# Antibody mutations against ribonuclease P protein component

Target, ribonuclease P protein component from Candidatus Woykebacteria: MLPKDKRLNLKREISRIKKFGRRIESPLFSLLILDSSENPTKIGTITSSKLGGAVERNKARRVLSNLVEKNYGQLPVGVKIVLIAKKMLLESNNEEINAQFNSVLSKIHRRY

Starting antibody Fv (its residues marked HC or LC and numbered sequentially along each chain): VH: EVKLQESGPSLVKPSQTLSLTCSVTGDSYTSGALSWIRQFPGNRLEYMGFVLPDGSIYYNPSLKSRISITRDTSKNQYYLDLNSVTTEDTAVYYCANAYLEYWGQGTTVTVSS VL: DIELTQSPATLSVTPGNSVSISCRASQSLTDKDGMSILFWYQQKSHESPRLLIKYASMLMSGIPSRFSGSGSGTDFTLSINSVETEDLAVYFCQQSPQLPRTFGGGTKLEIK

Predicted starting complex, target first:
């Protein structure tokens, strides 16, 4: 799990990120990104009841948390990022998940 | 902390291929994006190209078919080949992260007989 | 290619005075969200470039507050208030919205 100073306070920030952030879609999750002058880059994850019960939500949360932690160094400095799990995330293997994340990272990179 | 380090020969003869390696070290950094930039005598900077996390590649049209960028994801290494060099390819060569926030220290390459 | 023209090519300044460096783009650097995708770098002798300012005006963490950026569209300015001797460097602007990414020709700041 990321250090606390790299974690987003979603209750405080999600409305602004949804309103002003850029949205990048994949079959497995959505990514919202908002430019910020604040250090360090902060990340949050959303797992809704559409995924199922607590077991499904906790699994999705764990998958996204691991993905973010592994790839933190590939993100731009000074941004706020929210990952929103989709149901297909739970039905995908690690290879497929990593490929979709790399595709999203490439779209972030092209803008910057 | 992620660190980038360029390596390769400092002297290359005209008409030969310039080959450089960028080694990325630090945390358990997975394969990602990397950019190559060069700086000519007199400070002019030229963006050469990139590789992205999905494996897609971009080459500056000014370098066209002379440039090749590859990577070895198992070694966290990125490679630059520049074919058919002339003295005008004499420069300091840098690798940098995708967002040009972190640059290697650079390696000077002289093209001379 | 987007051409970036910096002026002046060289500045000479007494410590404590302020300076401004201009970067003019051959076409607008504004993206669809209204952001000017223009960056400023500092390069000291025998060092690699250091990012100072993102998006024309966003000062990077750890950069002294005497540095500031302004402008939009095609005309941009890097300002240094109360120049210090350690500010001796070449300064570059850089654009990212269009490939290839391009740099200005640089402005050499000399200290008297």
């Amino acid at each position: 799990m990321l250090p606390k100073d790299k974690r987003l306070n979603l209750k405080r920030e999600i409305s602004r990120i949804k309103k002003f952030g850029r949205r990048i879609e994949s079959p497995l999750f959505s990514l919202l990104i908002l430019d910020s002058s604040e250090n360090p880059t902060k990340i949050g994850t959303i797992t809704s009841s559409k995924l199922g019960g607590a077991v499904e939500r906790n699994k999705a949360r764990r998958v996204l948390s691991n993905l973010v932690e592994k790839n933190y160094g590939q993100l731009p400095v000074g941004v706020k990022i929210v990952l929103i799990a989709k149901k297909m995330l739970l039905e995908s293997n690690n290879e497929e998940i990593n490929a979709q994340f790399n595709s999203v990272l490439s779209k972030i990179h092209r803008r910057y | 902390e992620v660190k980038l380090q360029e390596s390769g020969p400092s002297l290359v003869k005209p008409s030969q291929t310039l080959s450089l390696t960028c080694s990325v070290t630090g945390d358990s950094y997975t394969s990602g994006a990397l950019s190559w930039i060069r700086q000519f005598p007199g400070n002019r900077l030229e963006y050469m190209g990139f590789v992205l996390p999905d494996g897609s590649i971009y080459y500056n049209p000014s370098l066209k078919s002379r440039i090749s960028i590859t990577r070895d994801t198992s070694k966290n290494q990125y490679y630059l080949d520049l074919n058919s060099v002339t003295t005008e390819d004499t420069a300091v060569y840098y690798c940098a992260n995708a967002y040009l926030e972190y640059w290697g220290q650079g390696t000077t390459v002289t093209v001379s007989s | 290619d987007i051409e970036l023209t910096q002026s002046p090519a060289t500045l000479s300044v007494t410590p404590g005075n302020s300076v401004s460096i201009s970067c003019r783009a051959s076409q607008s650097l504004t993206d669809k969200d209204g952001m000017s995708i223009l960056f400023w770098y500092q390069q000291k002798s025998h060092e690699s470039p250091r990012l100072l300012i993102k998006y024309a005006s966003m000062l990077m963490s750890g950069i002294p507050s005497r540095f500031s950026g302004s402008g939009s569209g095609t005309d941009f300015t890097l300002s240094i208030n109360s120049v210090e001797t350690e500010d001796l460097a070449v300064y570059f602007c850089q654009q990212s919205p269009q490939l290839p990414r391009t740099f200005g020709g640089g402005t050499k700041l000399e200290i008297k």

All structures and outcomes here came from computational prediction, not from laboratory measurement.

## 1. HC Pro53Asn and LC Tyr55Arg

HC Pro53 in CDR-H2 rested against target Asn102, Leu105 and Ser106. LC Tyr55 in CDR-L2 hydrogen-bonded to target Asp35 and touched Tyr112. Together, the mutations were expected to help greatly, and this candidate became the incumbent.

HC Asn53 added hydrogen bonds with target Gln74 and Ser106, while LC Arg55 formed a salt bridge with target Asp35. Elsewhere, LC Asp33 paired with target Arg22. Better polar pairing probably contributed, though neither mutation could be credited alone.

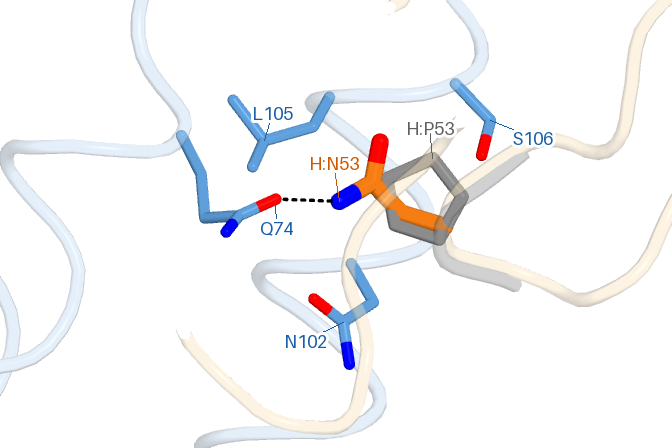
HC Pro53Asn, with the old side chain gray, the new one orange, and target Gln74, Asn102, Leu105 and Ser106 blue. Throughout, dashed lines are the polar contacts of just the one model drawn; the text counts only contacts that most of the models share.

## 2. HC Tyr99Leu

In CDR-H3, HC Tyr99 hydrogen-bonded to the target's Gln74 backbone and lay against Leu75, Pro76, His109 and Tyr112. Leucine was expected to make little difference, so the incumbent stayed.

It lost the hydrogen bond but still touched target Pro76, His109 and Tyr112. That packing, with new bonds from HC Ser28, may have compensated.

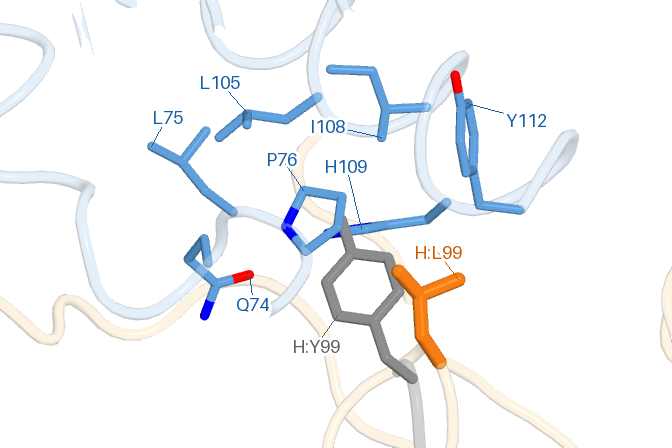
HC Tyr99Leu among target Gln74, Pro76, His109 and Tyr112.

## 3. LC Ile37Leu

LC Ile37 in CDR-L1 only grazed target Arg111. Changing it to leucine was expected to hurt.

Leucine sat more fully against target Arg111, so the contacts did not explain the setback.

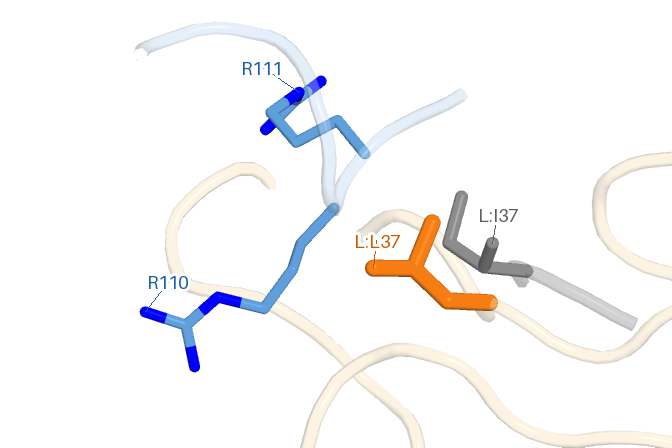
LC Ile37Leu beside target Arg110 and Arg111.

## 4. LC Pro97Leu

LC Pro97 in CDR-L3 leaned on target Arg110 and Arg111. Leucine here was expected to hurt and was not kept.

It found no stable target contact. Proline's ring may have supplied both a close fit and a restraint on loop shape.

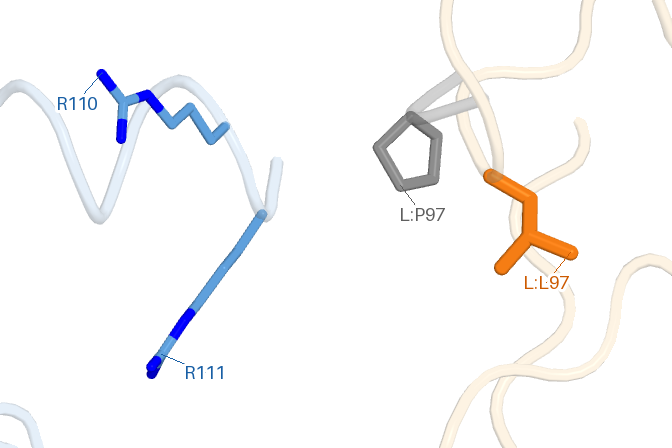
LC Pro97Leu with target Arg110 and Arg111.

## 5. HC Tyr99Ile and LC Pro97Glu

This candidate replaced HC Tyr99, between target Pro76 and His109, and LC Pro97, against target Arg110 and Arg111. The pair was expected to hurt badly.

The antibody could not be placed reliably, leaving no contacts to interpret and no way to divide the blame.

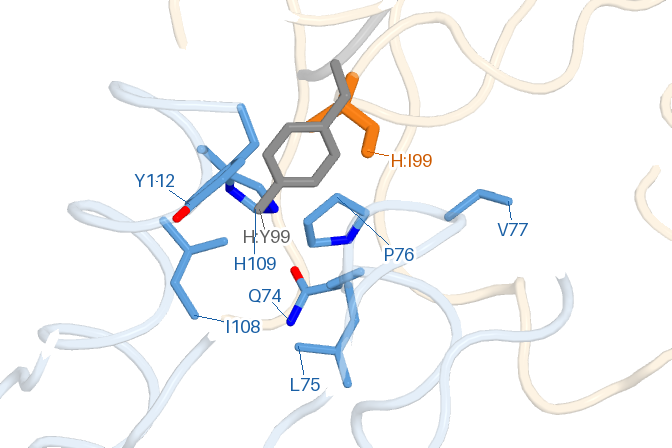
HC Tyr99Ile with target Gln74, Pro76, His109 and Tyr112.

## 6. HC Glu101Asp and LC Ser61His

HC Glu101 in CDR-H3 touched target Pro76 and Val77, hydrogen-bonding to the latter's backbone. LC Ser61 in CDR-L2 touched target Asn39. In combination, the mutations were expected to hurt.

HC Asp101 kept the bond but lost target Pro76, and LC His61 still met target Asn39. HC Tyr99 also lost its bond to target Gln74. Aspartate's shorter reach was a possible cause, but it was not tested alone.

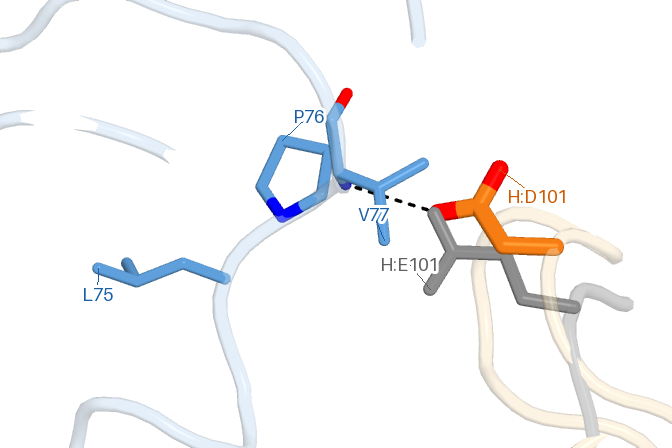
HC Glu101Asp near target Leu75, Pro76 and Val77.

## 7. LC Met58Ala

LC Met58 in CDR-L2 lay across target Ser37 and Gly78. Trimming it to alanine was expected to hurt.

Alanine held no lasting contact, probably because a methyl group could not span the two target loops.

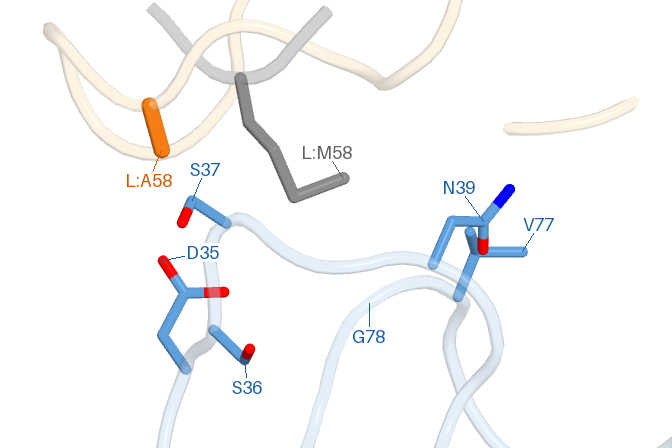
LC Met58Ala with target Ser37, Gly78 and their neighbors.

## 8. LC Arg101Lys

From CDR-L3, LC Arg101 hydrogen-bonded to target His109. Lysine was expected to hurt severely.

It only brushed target His109 and Tyr112. Since the charge was unchanged, arginine's reach and hydrogen-bonding geometry were the likely requirements.

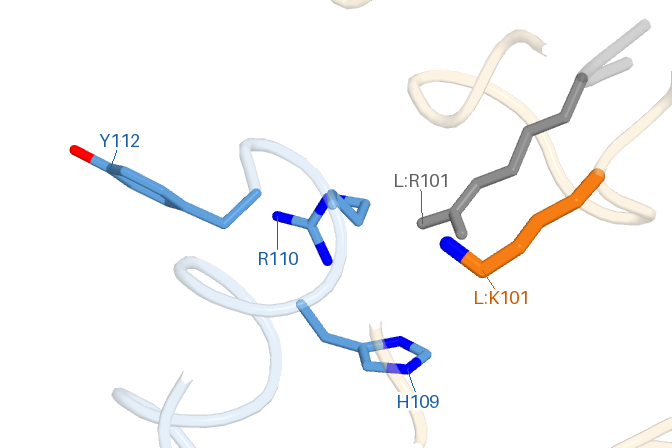
LC Arg101Lys near target His109, Arg110 and Tyr112.

## 9. HC Gly32Arg

HC Gly32 in CDR-H1 made marginal contact with target Gln74. An arginine in its place was expected to hurt greatly.

Arginine merely skimmed target Gly73 and Gln74, while the antibody shifted and CDR-H2 lost packing against target Asn102, Leu105 and Ser106. There was probably too little room for a long side chain.

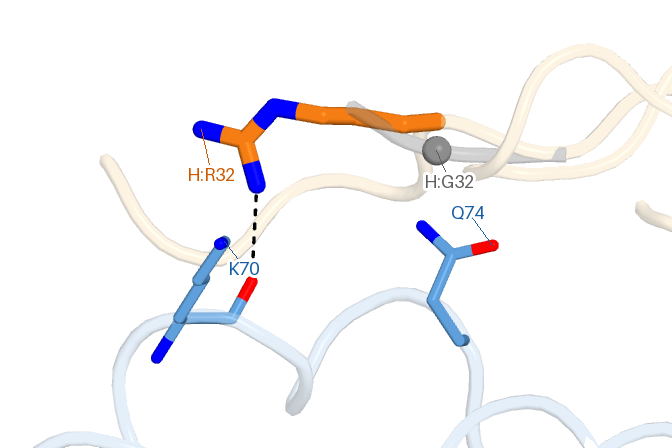
HC Gly32Arg near target Lys70 and Gln74, with the old binder overlaid on the new pose.

## 10. LC Asp33Ser

LC Asp33 in CDR-L1 formed a salt bridge with target Arg22. Serine was expected to help, making this candidate the incumbent.

Serine itself scarcely reached target Arg111, but LC Met35 gained packing against target Tyr112, and LC Ile37 against target Arg111. LC Arg55 traded its salt bridge for a hydrogen bond to the target's Ser36 backbone. Releasing target Arg22 may have let CDR-L1 settle more favorably.

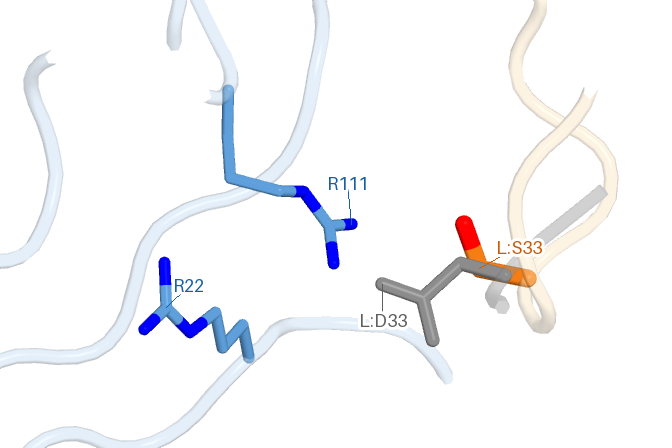
LC Asp33Ser with target Arg22 and Arg111.

## 11. LC Arg55Tyr

LC Arg55 touched target Asp35 and bonded to the backbones of Ser36 and Gly78. Restoring the original tyrosine was expected to hurt substantially.

The antibody adopted a different pose, with tyrosine against target Pro40 and Val77. This suggested that arginine's polar contacts anchored the incumbent's orientation.

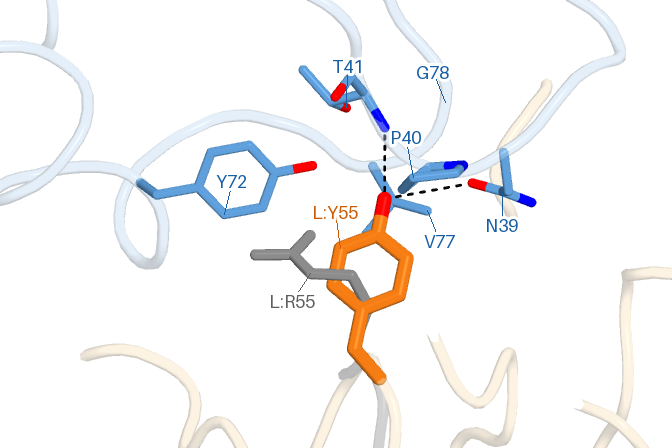
LC Arg55Tyr near target Pro40, Val77 and Gly78, with the old binder overlaid on the new pose.

## 12. LC Pro97Arg

In the incumbent, LC Pro97 lightly touched target Arg110. The mutation to arginine was expected to hurt badly.

Arginine had no consistent partner, and LC Met35, LC Ile37 and LC Leu99 lost packing along the target's C-terminus. As with leucine, removing proline may have disturbed the loop, and repulsion from target arginines could have added to the cost.

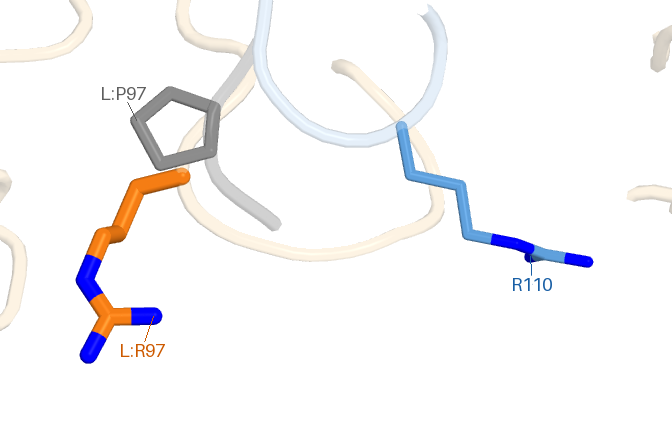
LC Pro97Arg with target Arg110.

## 13. HC Ser31Pro

HC Ser31 in CDR-H1 just reached target Asn102. Proline was expected neither to help nor to hurt, and was not adopted.

It made only faint contact with target Gln74 and Asn102, consistent with a peripheral position, although some LC packing was lost.

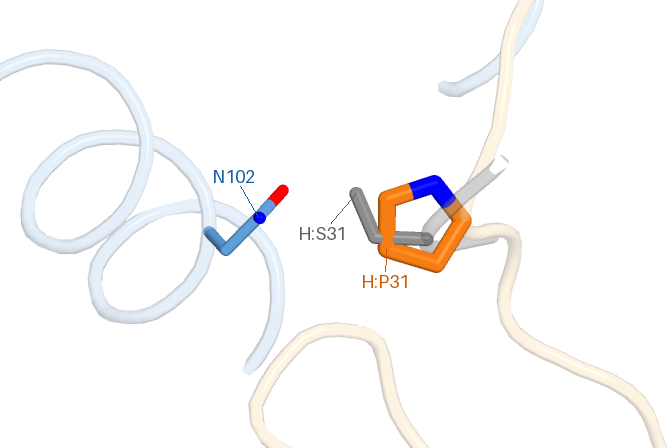
HC Ser31Pro beside target Asn102.

## 14. LC Arg55Lys

LC Arg55 linked the backbones of target Ser36 and Gly78 while resting on Asp35. A swap to lysine was expected to hurt.

Lysine formed a salt bridge with target Asp35 and kept the Gly78 bond, but lost Ser36. Arginine's ability to bond in several directions apparently mattered more than charge pairing.

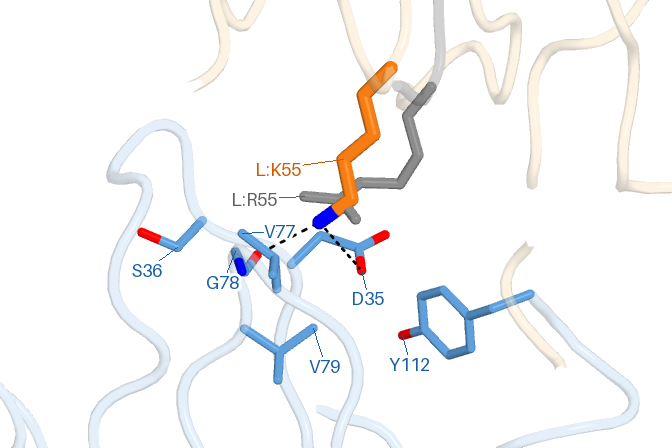
LC Arg55Lys among target Asp35, Ser36 and Gly78.

## 15. LC Met35Glu

LC Met35 in CDR-L1 nestled against target Asp35 and Tyr112. Glutamate there was expected to hurt.

Its carboxylate sat close to target Asp35, probably replacing useful packing with repulsion.

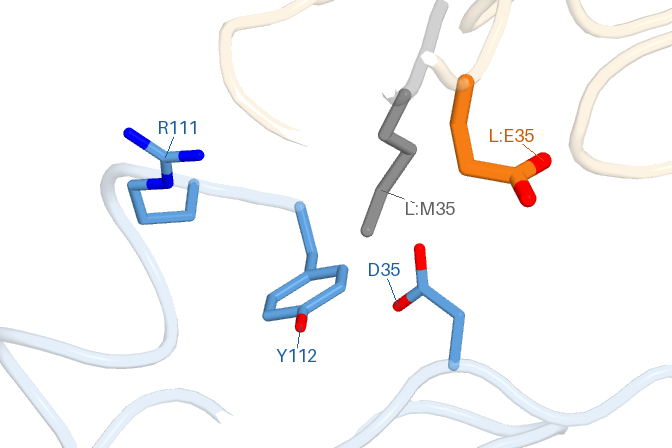
LC Met35Glu near target Asp35, Arg111 and Tyr112.

## 16. HC Tyr99Trp

HC Tyr99 bonded to the target's Gln74 backbone and touched Leu75, Pro76 and His109. Enlarging it to tryptophan was expected to hurt.

Tryptophan kept those contacts and added target Ile108 and Tyr112, but the LC lost hydrogen bonds to target Ser36 and Asn39. The larger ring may have gained local contact at the other chain's expense.

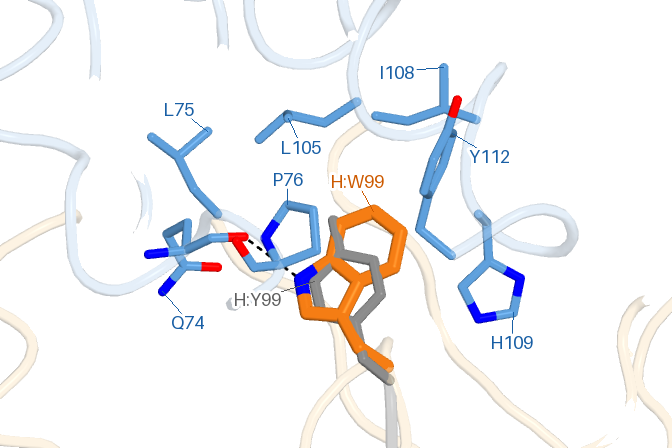
HC Tyr99Trp among target Gln74, Pro76, Ile108, His109 and Tyr112.

## 17. LC Ser96Ala

LC Ser96 in CDR-L3 had a glancing contact with target Arg110. No real change was expected from alanine, and the incumbent stood.

Alanine touched target Arg110 just as lightly, suggesting that the hydroxyl contributed little.

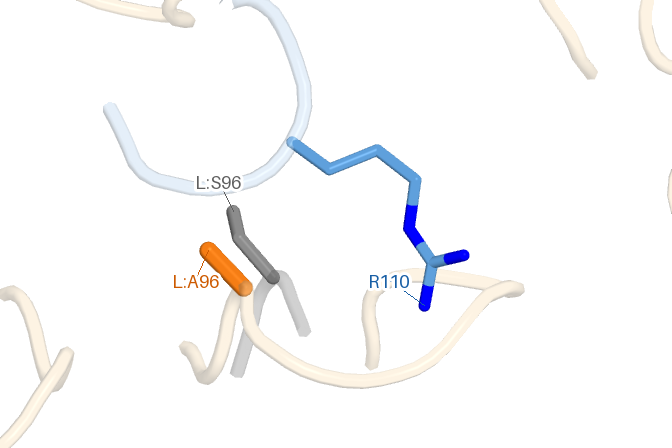
LC Ser96Ala beside target Arg110.

## Final design and what the predictions favored

Candidate 10 was the best overall, carrying HC Pro53Asn, LC Asp33Ser and LC Tyr55Arg. Together these were expected to help greatly relative to the start, and the interface was predicted with confidence.

Final sequence: VH: EVKLQESGPSLVKPSQTLSLTCSVTGDSYTSGALSWIRQFPGNRLEYMGFVLNDGSIYYNPSLKSRISITRDTSKNQYYLDLNSVTTEDTAVYYCANAYLEYWGQGTTVTVSS VL: DIELTQSPATLSVTPGNSVSISCRASQSLTDKSGMSILFWYQQKSHESPRLLIKRASMLMSGIPSRFSGSGSGTDFTLSINSVETEDLAVYFCQQSPQLPRTFGGGTKLEIK

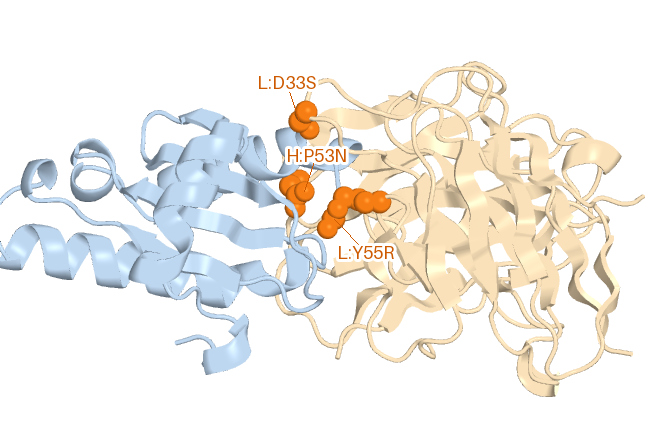
The final complex, with the target pale blue, the binder pale orange and the mutated side chains as orange spheres.

Along the target's C-terminal helix, the predictions favored hydrogen bonds set among nonpolar contacts. HC Asn53 and HC Asp54 bonded to target Ser106, although the asparagine was never tested alone. Target His109 was surrounded by HC Phe50, HC Leu52 and HC Tyr99 and bonded to LC Arg101. HC position 99 suited tyrosine or leucine better than tryptophan.

At the target's loops, they favored arginine at LC position 55 for backbone hydrogen bonds and methionine's long nonpolar side chain at LC position 58, with HC Glu101 reaching target Pro76 and Val77. In CDR-L1, they preferred a small, neutral LC Ser33 and an uncharged LC Met35.

The predictions disfavored lysine in place of LC Arg55 or LC Arg101, bulk at HC Gly32, replacement of LC Pro97, and negative charge beside target Asp35. An extra contact or salt bridge did not by itself make a better predicted binder.